# Reading a minibinder's interface with an FGGY carbohydrate kinase domain

The starting design is a 66-residue minibinder that lays its first strand alongside a strand of its target, a carbohydrate kinase FGGY C-terminal domain-containing protein from Actinomycetes.

Target sequence: MSDAALLELAATVPPGSDGLVMLPFLLAERAPLWDPTLTGAVIGIQHSHTRGHFVRAVVEGVALQLWTIVDALDAVTPVTSARATGGVFRSRVWRDVMAGVLGRPLTVTGGAEGSALGAAALGLVAVGRASSPRDGLDALAPGLRESGEVVAVSEGDRTAYETARRRIPTLLDSYAVVRDLFDVPSRDAD

Starting binder: SRYVELMRFEFELKDYPPAFAAPGFEVEDIGPIRRRRSPSGRIVIDPGRRDDGVPVATISFRAPAN

Folding the sequences together gives this model.
Amino acid sequence: MSDAALLELAATVPPGSDGLVMLPFLLAERAPLWDPTLTGAVIGIQHSHTRGHFVRAVVEGVALQLWTIVDALDAVTPVTSARATGGVFRSRVWRDVMAGVLGRPLTVTGGAEGSALGAAALGLVAVGRASSPRDGLDALAPGLRESGEVVAVSEGDRTAYETARRRIPTLLDSYAVVRDLFDVPSRDAD
Amino acid sequence: SRYVELMRFEFELKDYPPAFAAPGFEVEDIGPIRRRRSPSGRIVIDPGRRDDGVPVATISFRAPAN
Repeated sequence: MSDAALLELAATVPPGSDGLVMLPFLLAERAPLWDPTLTGAVIGIQHSHTRGHFVRAVVEGVALQLWTIVDALDAVTPVTSARATGGVFRSRVWRDVMAGVLGRPLTVTGGAEGSALGAAALGLVAVGRASSPRDGLDALAPGLRESGEVVAVSEGDRTAYETARRRIPTLLDSYAVVRDLFDVPSRDAD
Repeated sequence: SRYVELMRFEFELKDYPPAFAAPGFEVEDIGPIRRRRSPSGRIVIDPGRRDDGVPVATISFRAPAN
């Protein structure tokens, strides 16, 4: 099954993944692993959980890890805007979950369809309907250029992730205790 | 490089961060910025400035190329 098909399954699962929680660094952040003690966790597995639930829980787990960092920054000085770049943001699930978990609008740049839109913009120039590739892109996708697309947070998503945000510090602390029971050295970022 | 950037985030900040005093975080003074360590590991907080002078914090998630 392709990554796109798995993300489509995840899109059918409600925010919060029906209680399935993935603690990060298992699937989405595996760079540069020469530390054999790096582990993740999956908590709250139920018989009713599907592949879609697991995929969505991974996306939510990554977003929650980012949120802990943003929350720590915001406690020191207000975070006034959030921008994201990356190929993963071609996925609506990645965009919506990230904005919902962060609890704030997210401006996505360099996302999907950029090359397809670029080709169409060049076509407009070639047929005389635009003066430049930039003008062609502005005509095809107003506001997409360097300002990016703003992913809004629905009130439903904001509310759905309040519990996840509230509990994640406790889950991370508890996981650290469980990991220490196996005499495994704590992970340090190198 | 053998690493691929999966996603990068830029967070605009109102001001350069003052001295960090958040509970549960270890603070390291490394010049004009401070690193903070979360309970789950080391976190580097590295506020930079854009050409227009706006303070930003950049966070990057990377993975091996294959």

All structures and effects on binding here are computed, not measured.

The binder's R8, E10 and E12 form backbone hydrogen bonds along the target strand from T80 to T85. Side chains alternate sides along a strand, so the binder's M7, F9, F11 and L13 face the other way, onto a largely hydrophobic target surface. The binder's I43, A57, I59 and F61 rest against the target helix bearing L66, I69 and L73. Each round makes a substitution in the running best, which is initially this design.

## 1. Y3→R

The binder's Y3, early in the first strand, only grazes target P32. Under Y3→R, interaction with the target is predicted to be essentially unaffected.

The arginine brushes target E29, and a shift in pose brings binder V27 against target I69. Neither side chain engages much, which probably explains why the added charge matters little.

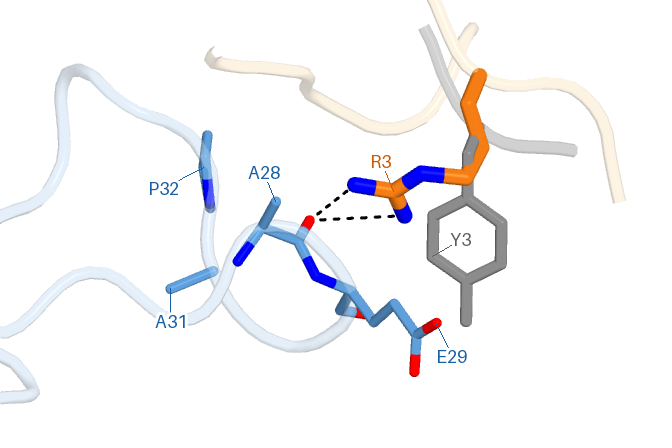
Y3→R near target E29 and P32, with the old side chain gray, the new one orange and target residues blue. Dashes in these pictures mark polar contacts in a single prediction; the description keeps to bonds found in a majority of the models.

## 2. M7→Y

The binder's M7 nestles against target V88, F89 and W94. With tyrosine there, the modelled interface becomes weaker.

The ring reaches the same residues, but the pose moves. A flexible methionine may fit this hydrophobic patch more comfortably than a rigid ring with a polar tip.

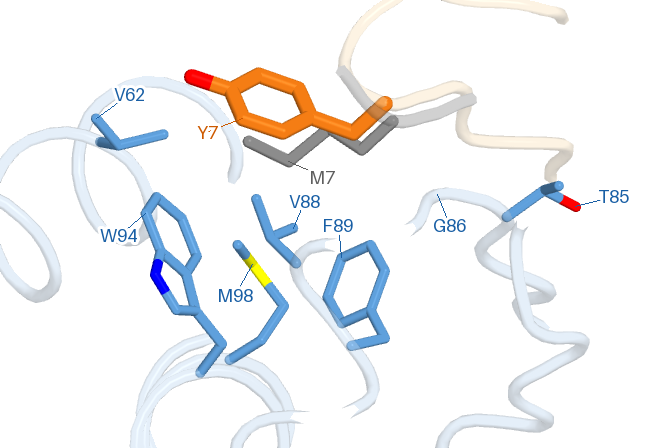
M7→Y beside target V88, F89 and W94.

## 3. F9→Q

The binder's F9 sits among target L66, A84, F89 and M98. The computed verdict on glutamine is strongly destabilizing for binding.

No reliable pose emerges. The likely cause is that a polar amide cannot replace the ring's packing in such nonpolar surroundings.

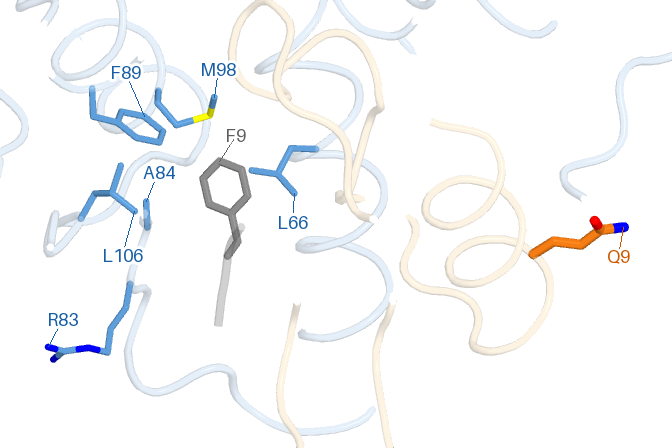
F9→Q laid onto the earlier pose, among target L66, A84, F89 and M98.

## 4. Y3→W

Tryptophan now replaces the binder's Y3, with its light touch on target P32. Predicted interaction with the target is about the same.

The pose shifts, and the larger ring finds no lasting partner. As with arginine, this suggests that the position contributes little.

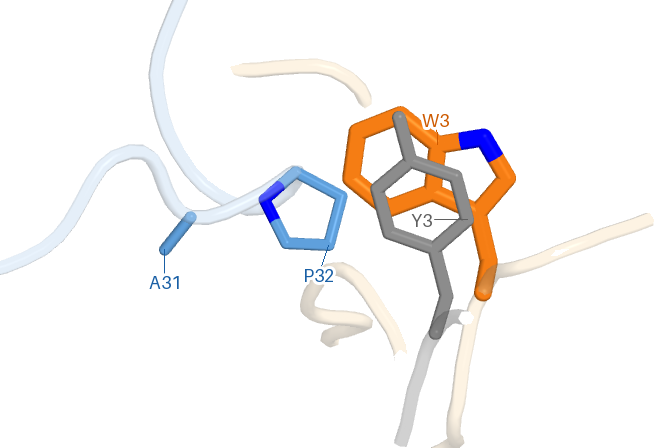
Y3→W near target A31 and P32.

## 5. L13→A

The binder's L13 ends the first strand, lying against target T77 and V79. Under L13→A, the modelled interface becomes neither stronger nor weaker.

In a shifted pose, alanine reaches only T77, and binder K14 stops packing against target P78. The leucine's bulk appears dispensable, but the starting design remains the running best.

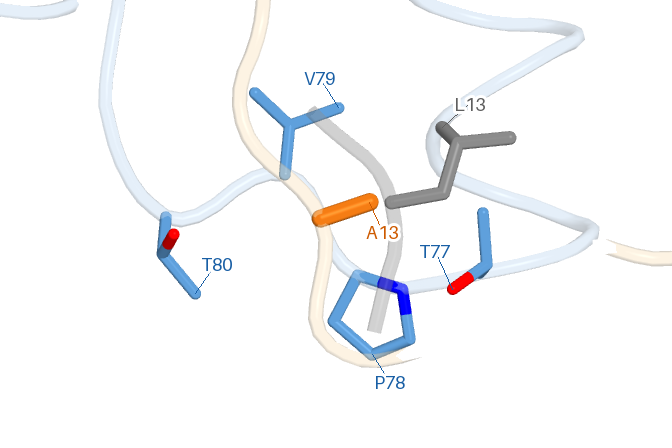
L13→A beside target T77, P78 and V79.

## 6. F11→H

The binder's F11 is surrounded by target L66, V70, V79, A82 and L102. Histidine is predicted to destabilize binding severely.

The variant cannot be placed with confidence. Histidine keeps a ring, but a smaller and more polar one, which probably suits this hydrocarbon pocket poorly.

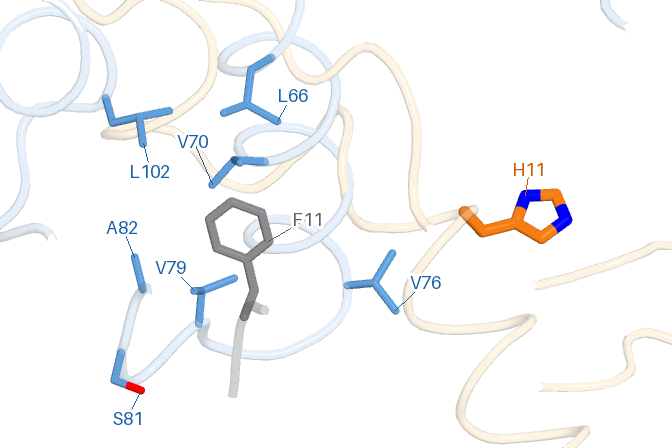
F11→H laid onto the earlier pose, among target L66, V70, V79, A82 and L102.

## 7. P18→E

The binder's P18 lies in the loop after the first strand, without a stable target contact. Under P18→E, interaction is predicted to be favoured, and the variant becomes the running best.

Glutamate has no steady partner either, but the pose adjusts so that binder F20 meets target A72 and binder F25 meets target I69. Removing proline's backbone restraint may let the loop settle against the helix.

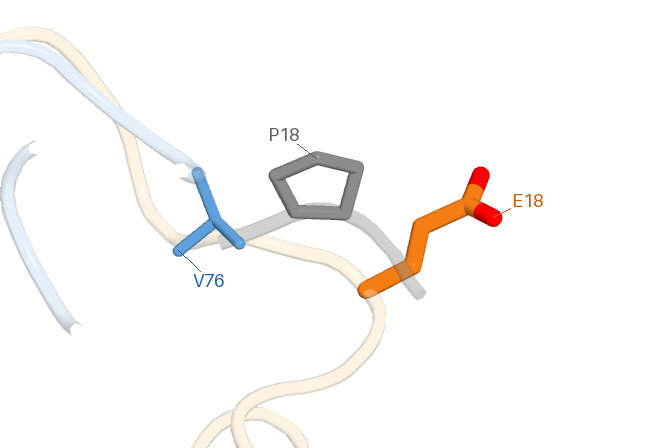
P18→E near target V76.

## 8. E12→Y

The binder's E12 pairs its backbone with target T80 and S81, and also packs against S81 and makes a further hydrogen bond to it. With tyrosine, the computed interface becomes weaker.

Backbone pairing survives, but the additional S81 contacts go as the ring leans on target R83. The pose shifts: binder F20 trades target A72 for V76, while binder F25 and I43 leave target I69 and Q65, respectively. Either the lost hydrogen bond or the disturbed packing could be responsible.

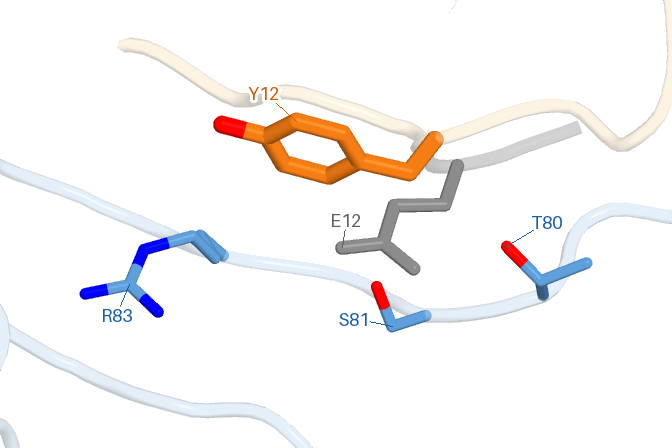
E12→Y beside target T80, S81 and R83.

## 9. F9→Y

This substitution adds a hydroxyl to the binder's F9, the ring contacting target L66, A84, F89 and M98. The predicted effect on binding is strongly destabilizing.

There is no trustworthy pose to inspect. A buried hydroxyl gives up its bonds to water, and this pocket probably offers little in return.

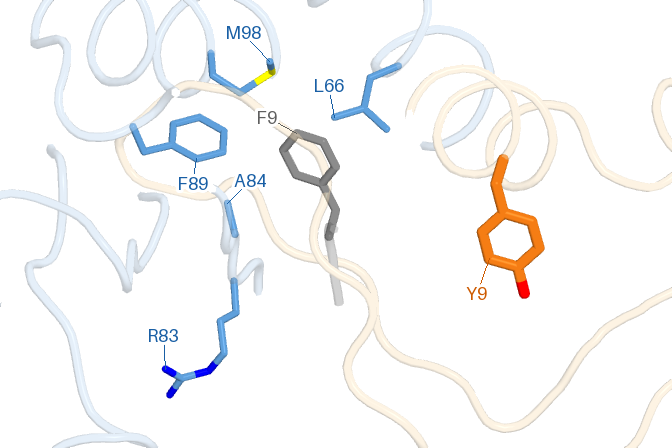
F9→Y laid onto the earlier pose, among target L66, A84, F89 and M98.

## 10. P32→D

The binder's own P32 is a loop residue with no persistent target contact. With aspartate there, predicted interaction is favoured, and P32→D joins P18→E in the running best.

The aspartate also stays clear of the target, and contacts elsewhere are unchanged, leaving the gain unexplained.

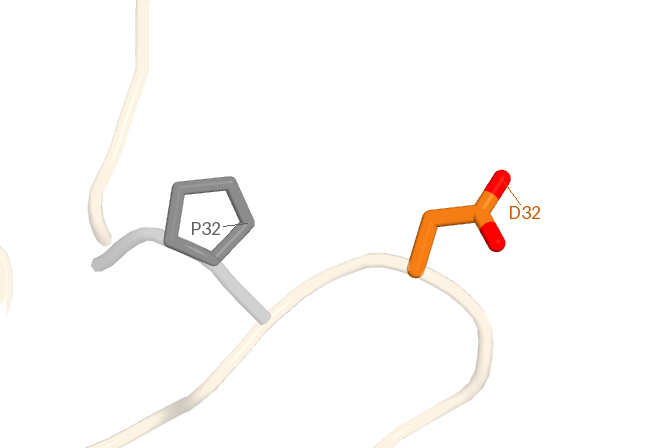
P32→D with the old binder laid onto the new pose and no target residue close enough to draw.

## 11. F25→Y

The binder's loop residue F25 rests on target I69. Under F25→Y, the modelled interface is about as strong as before, so phenylalanine stays.

Tyrosine keeps the I69 contact, although binder R42 loses its packing against target E29. The hydroxyl is presumably tolerated because it can remain exposed to water.

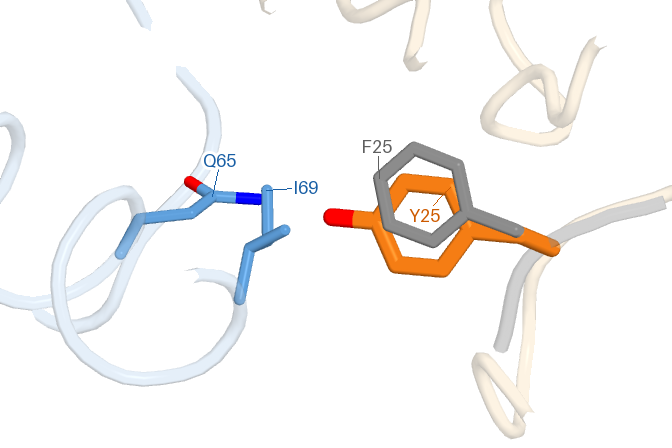
F25→Y beside target Q65 and I69.

## 12. P64→Y

In the running best, P64 on the binder's last strand just brushes target E29. The computed verdict on tyrosine is strongly destabilizing for binding.

Tyrosine finds no steady contact, and the pose changes. Binder Y3 takes over from R42 against target E29, while binder F20 and F25 lose target A72 and I69. Proline may help maintain a shape that seats the binder well.

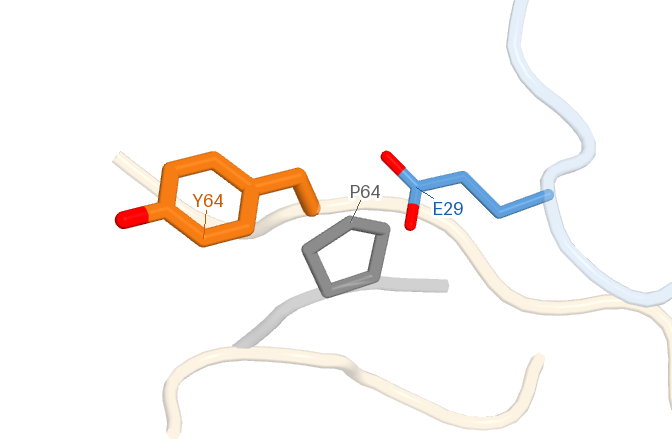
P64→Y near target E29.

## 13. S40→D

The binder's S40, in a loop, hydrogen-bonds to target E29. Under S40→D, interaction is predicted to be favoured, and the substitution is carried forward.

Aspartate holds no stable target contact. Binder D15 gains a hydrogen bond to target T77, while binder F25 and R42 release target I69 and E29. Repulsion from E29 might nudge the loop away, but the contacts do not clearly explain the benefit.

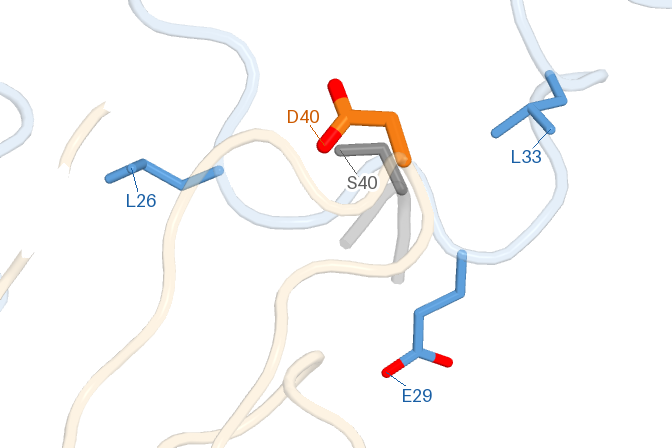
S40→D near target L26, E29 and L33.

## 14. P64→L

The binder's P64 now has no lasting contact with the target. With leucine in its place, the modelled interface becomes weaker.

Leucine finds no partner either. Binder P17 and F25 gain packing on target T77 and I69, but binder D15 loses its new hydrogen bond and binder A57 leaves target L73. Together with the tyrosine result, this suggests that proline matters through backbone shape.

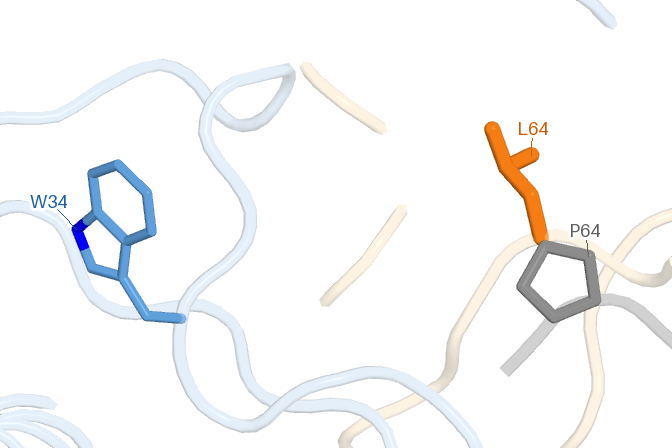
P64→L near target W34.

## 15. L6→Q

The binder's L6, on the first strand, skims target G86, G87 and V88. Glutamine is predicted to be neutral for binding and is not kept.

It makes similarly faint contact with target T85, G86 and G87. The position probably buries too little surface for polarity to matter.

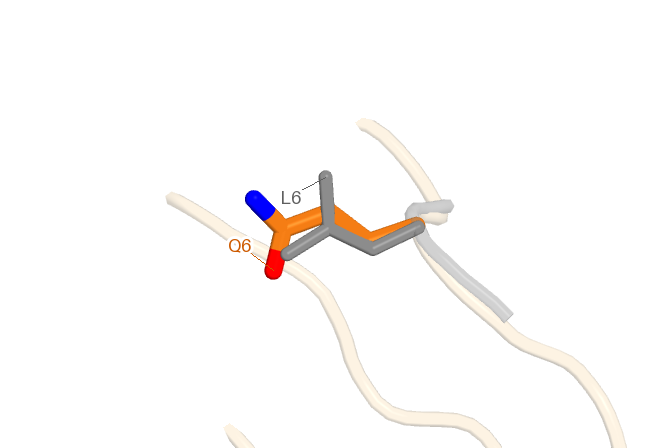
L6→Q, with no target residue close enough to draw.

## 16. F9→Y

Tyrosine is tried again at binder F9, now with P32→D and S40→D present; the phenylalanine still contacts target L66, A84, F89 and M98. Predicted interaction is disfavoured, though less sharply than in round 9.

This time a pose holds, and tyrosine keeps the same neighbours. Binder P17 gains target V76 and T77, binder F25 regains target I69, and binder D15 loses a hydrogen bond to T77. The ring evidently fits, so burying the hydroxyl remains the likely cost.

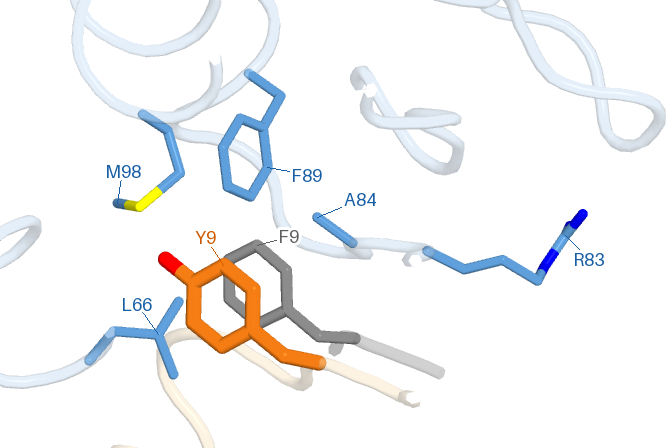
F9→Y among target L66, A84, F89 and M98.

## 17. E10→Q

The binder's E10 pairs backbone to backbone with target R83. Under E10→Q, the computed interface becomes neither stronger nor weaker, and glutamate stays.

Glutamine preserves the pairing. The position seems to work through its main chain, with little help from charge despite the nearby arginine.

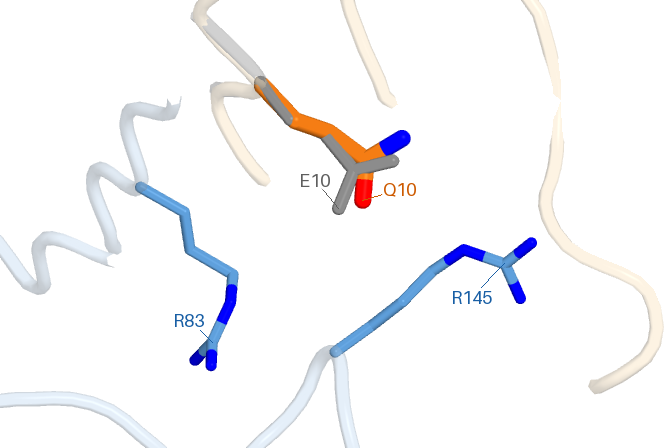
E10→Q near target R83 and R145.

## 18. F11→Y

This substitution adds a hydroxyl to the binder's F11, which lies among target L66, V70, V79, A82 and L102. The predicted verdict is strongly destabilizing for binding.

Tyrosine retains V70, V79 and A82 but loses L66 and L102. Binder F9 picks up target L106, while binder E12 loses packing on target S81 and binder D15 loses a hydrogen bond to target T77. As with histidine, the pocket appears to resist a polar group.

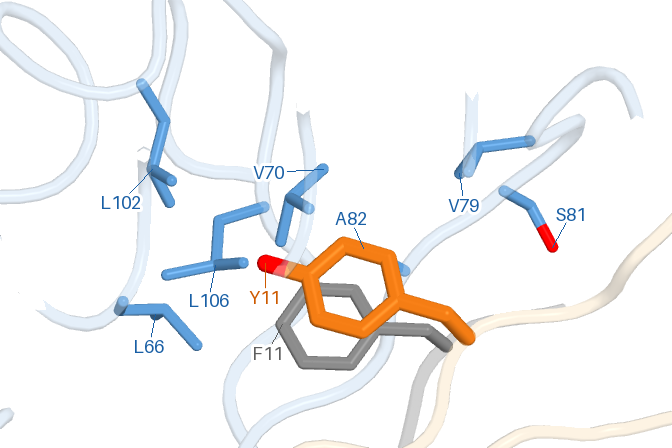
F11→Y among target L66, V70, V79, A82 and L102.

## The best design and what the target wants

The best design is that of round 13, combining P18→E + P32→D + S40→D. It is predicted to bind far better than the start, with a confidently modelled interface.

Final binder: SRYVELMRFEFELKDYPEAFAAPGFEVEDIGDIRRRRSPDGRIVIDPGRRDDGVPVATISFRAPAN

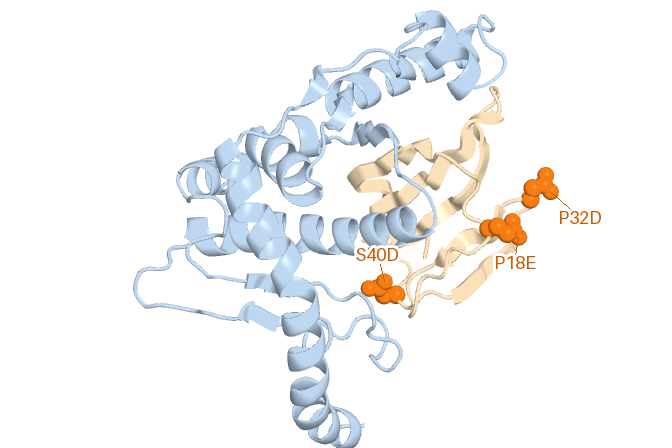
The whole final complex, with the target pale blue, the binder pale orange and side chains that differ from the start as orange spheres.

The predictions favour a binder strand that pairs with target T80 to T85 and presents nonpolar side chains to the adjoining pockets. Phenylalanine is preferred at binder positions 9 and 11, where every more polar replacement tried, even tyrosine, fares worse. Methionine is preferred to tyrosine at position 7, as is glutamate, with its hydrogen bond to target S81, at position 12. In the final model, binder P17, F20, I43, I45, A57, I59 and F61 cover the target helix from V62 to L73, although none of these is tested by substitution.

The predicted gains all come from acidic residues in binder loops, at positions 18, 32 and 40. None steadily touches the target, so their effect is probably indirect. Binder positions 3, 6, 10, 13 and 25 tolerate the substitutions tried without benefiting. Overall, the predictions favour keeping those acidic loop residues and the binder's P64, avoiding tyrosine at positions 7 and 12, and keeping polar groups out of the pockets that hold F9 and F11.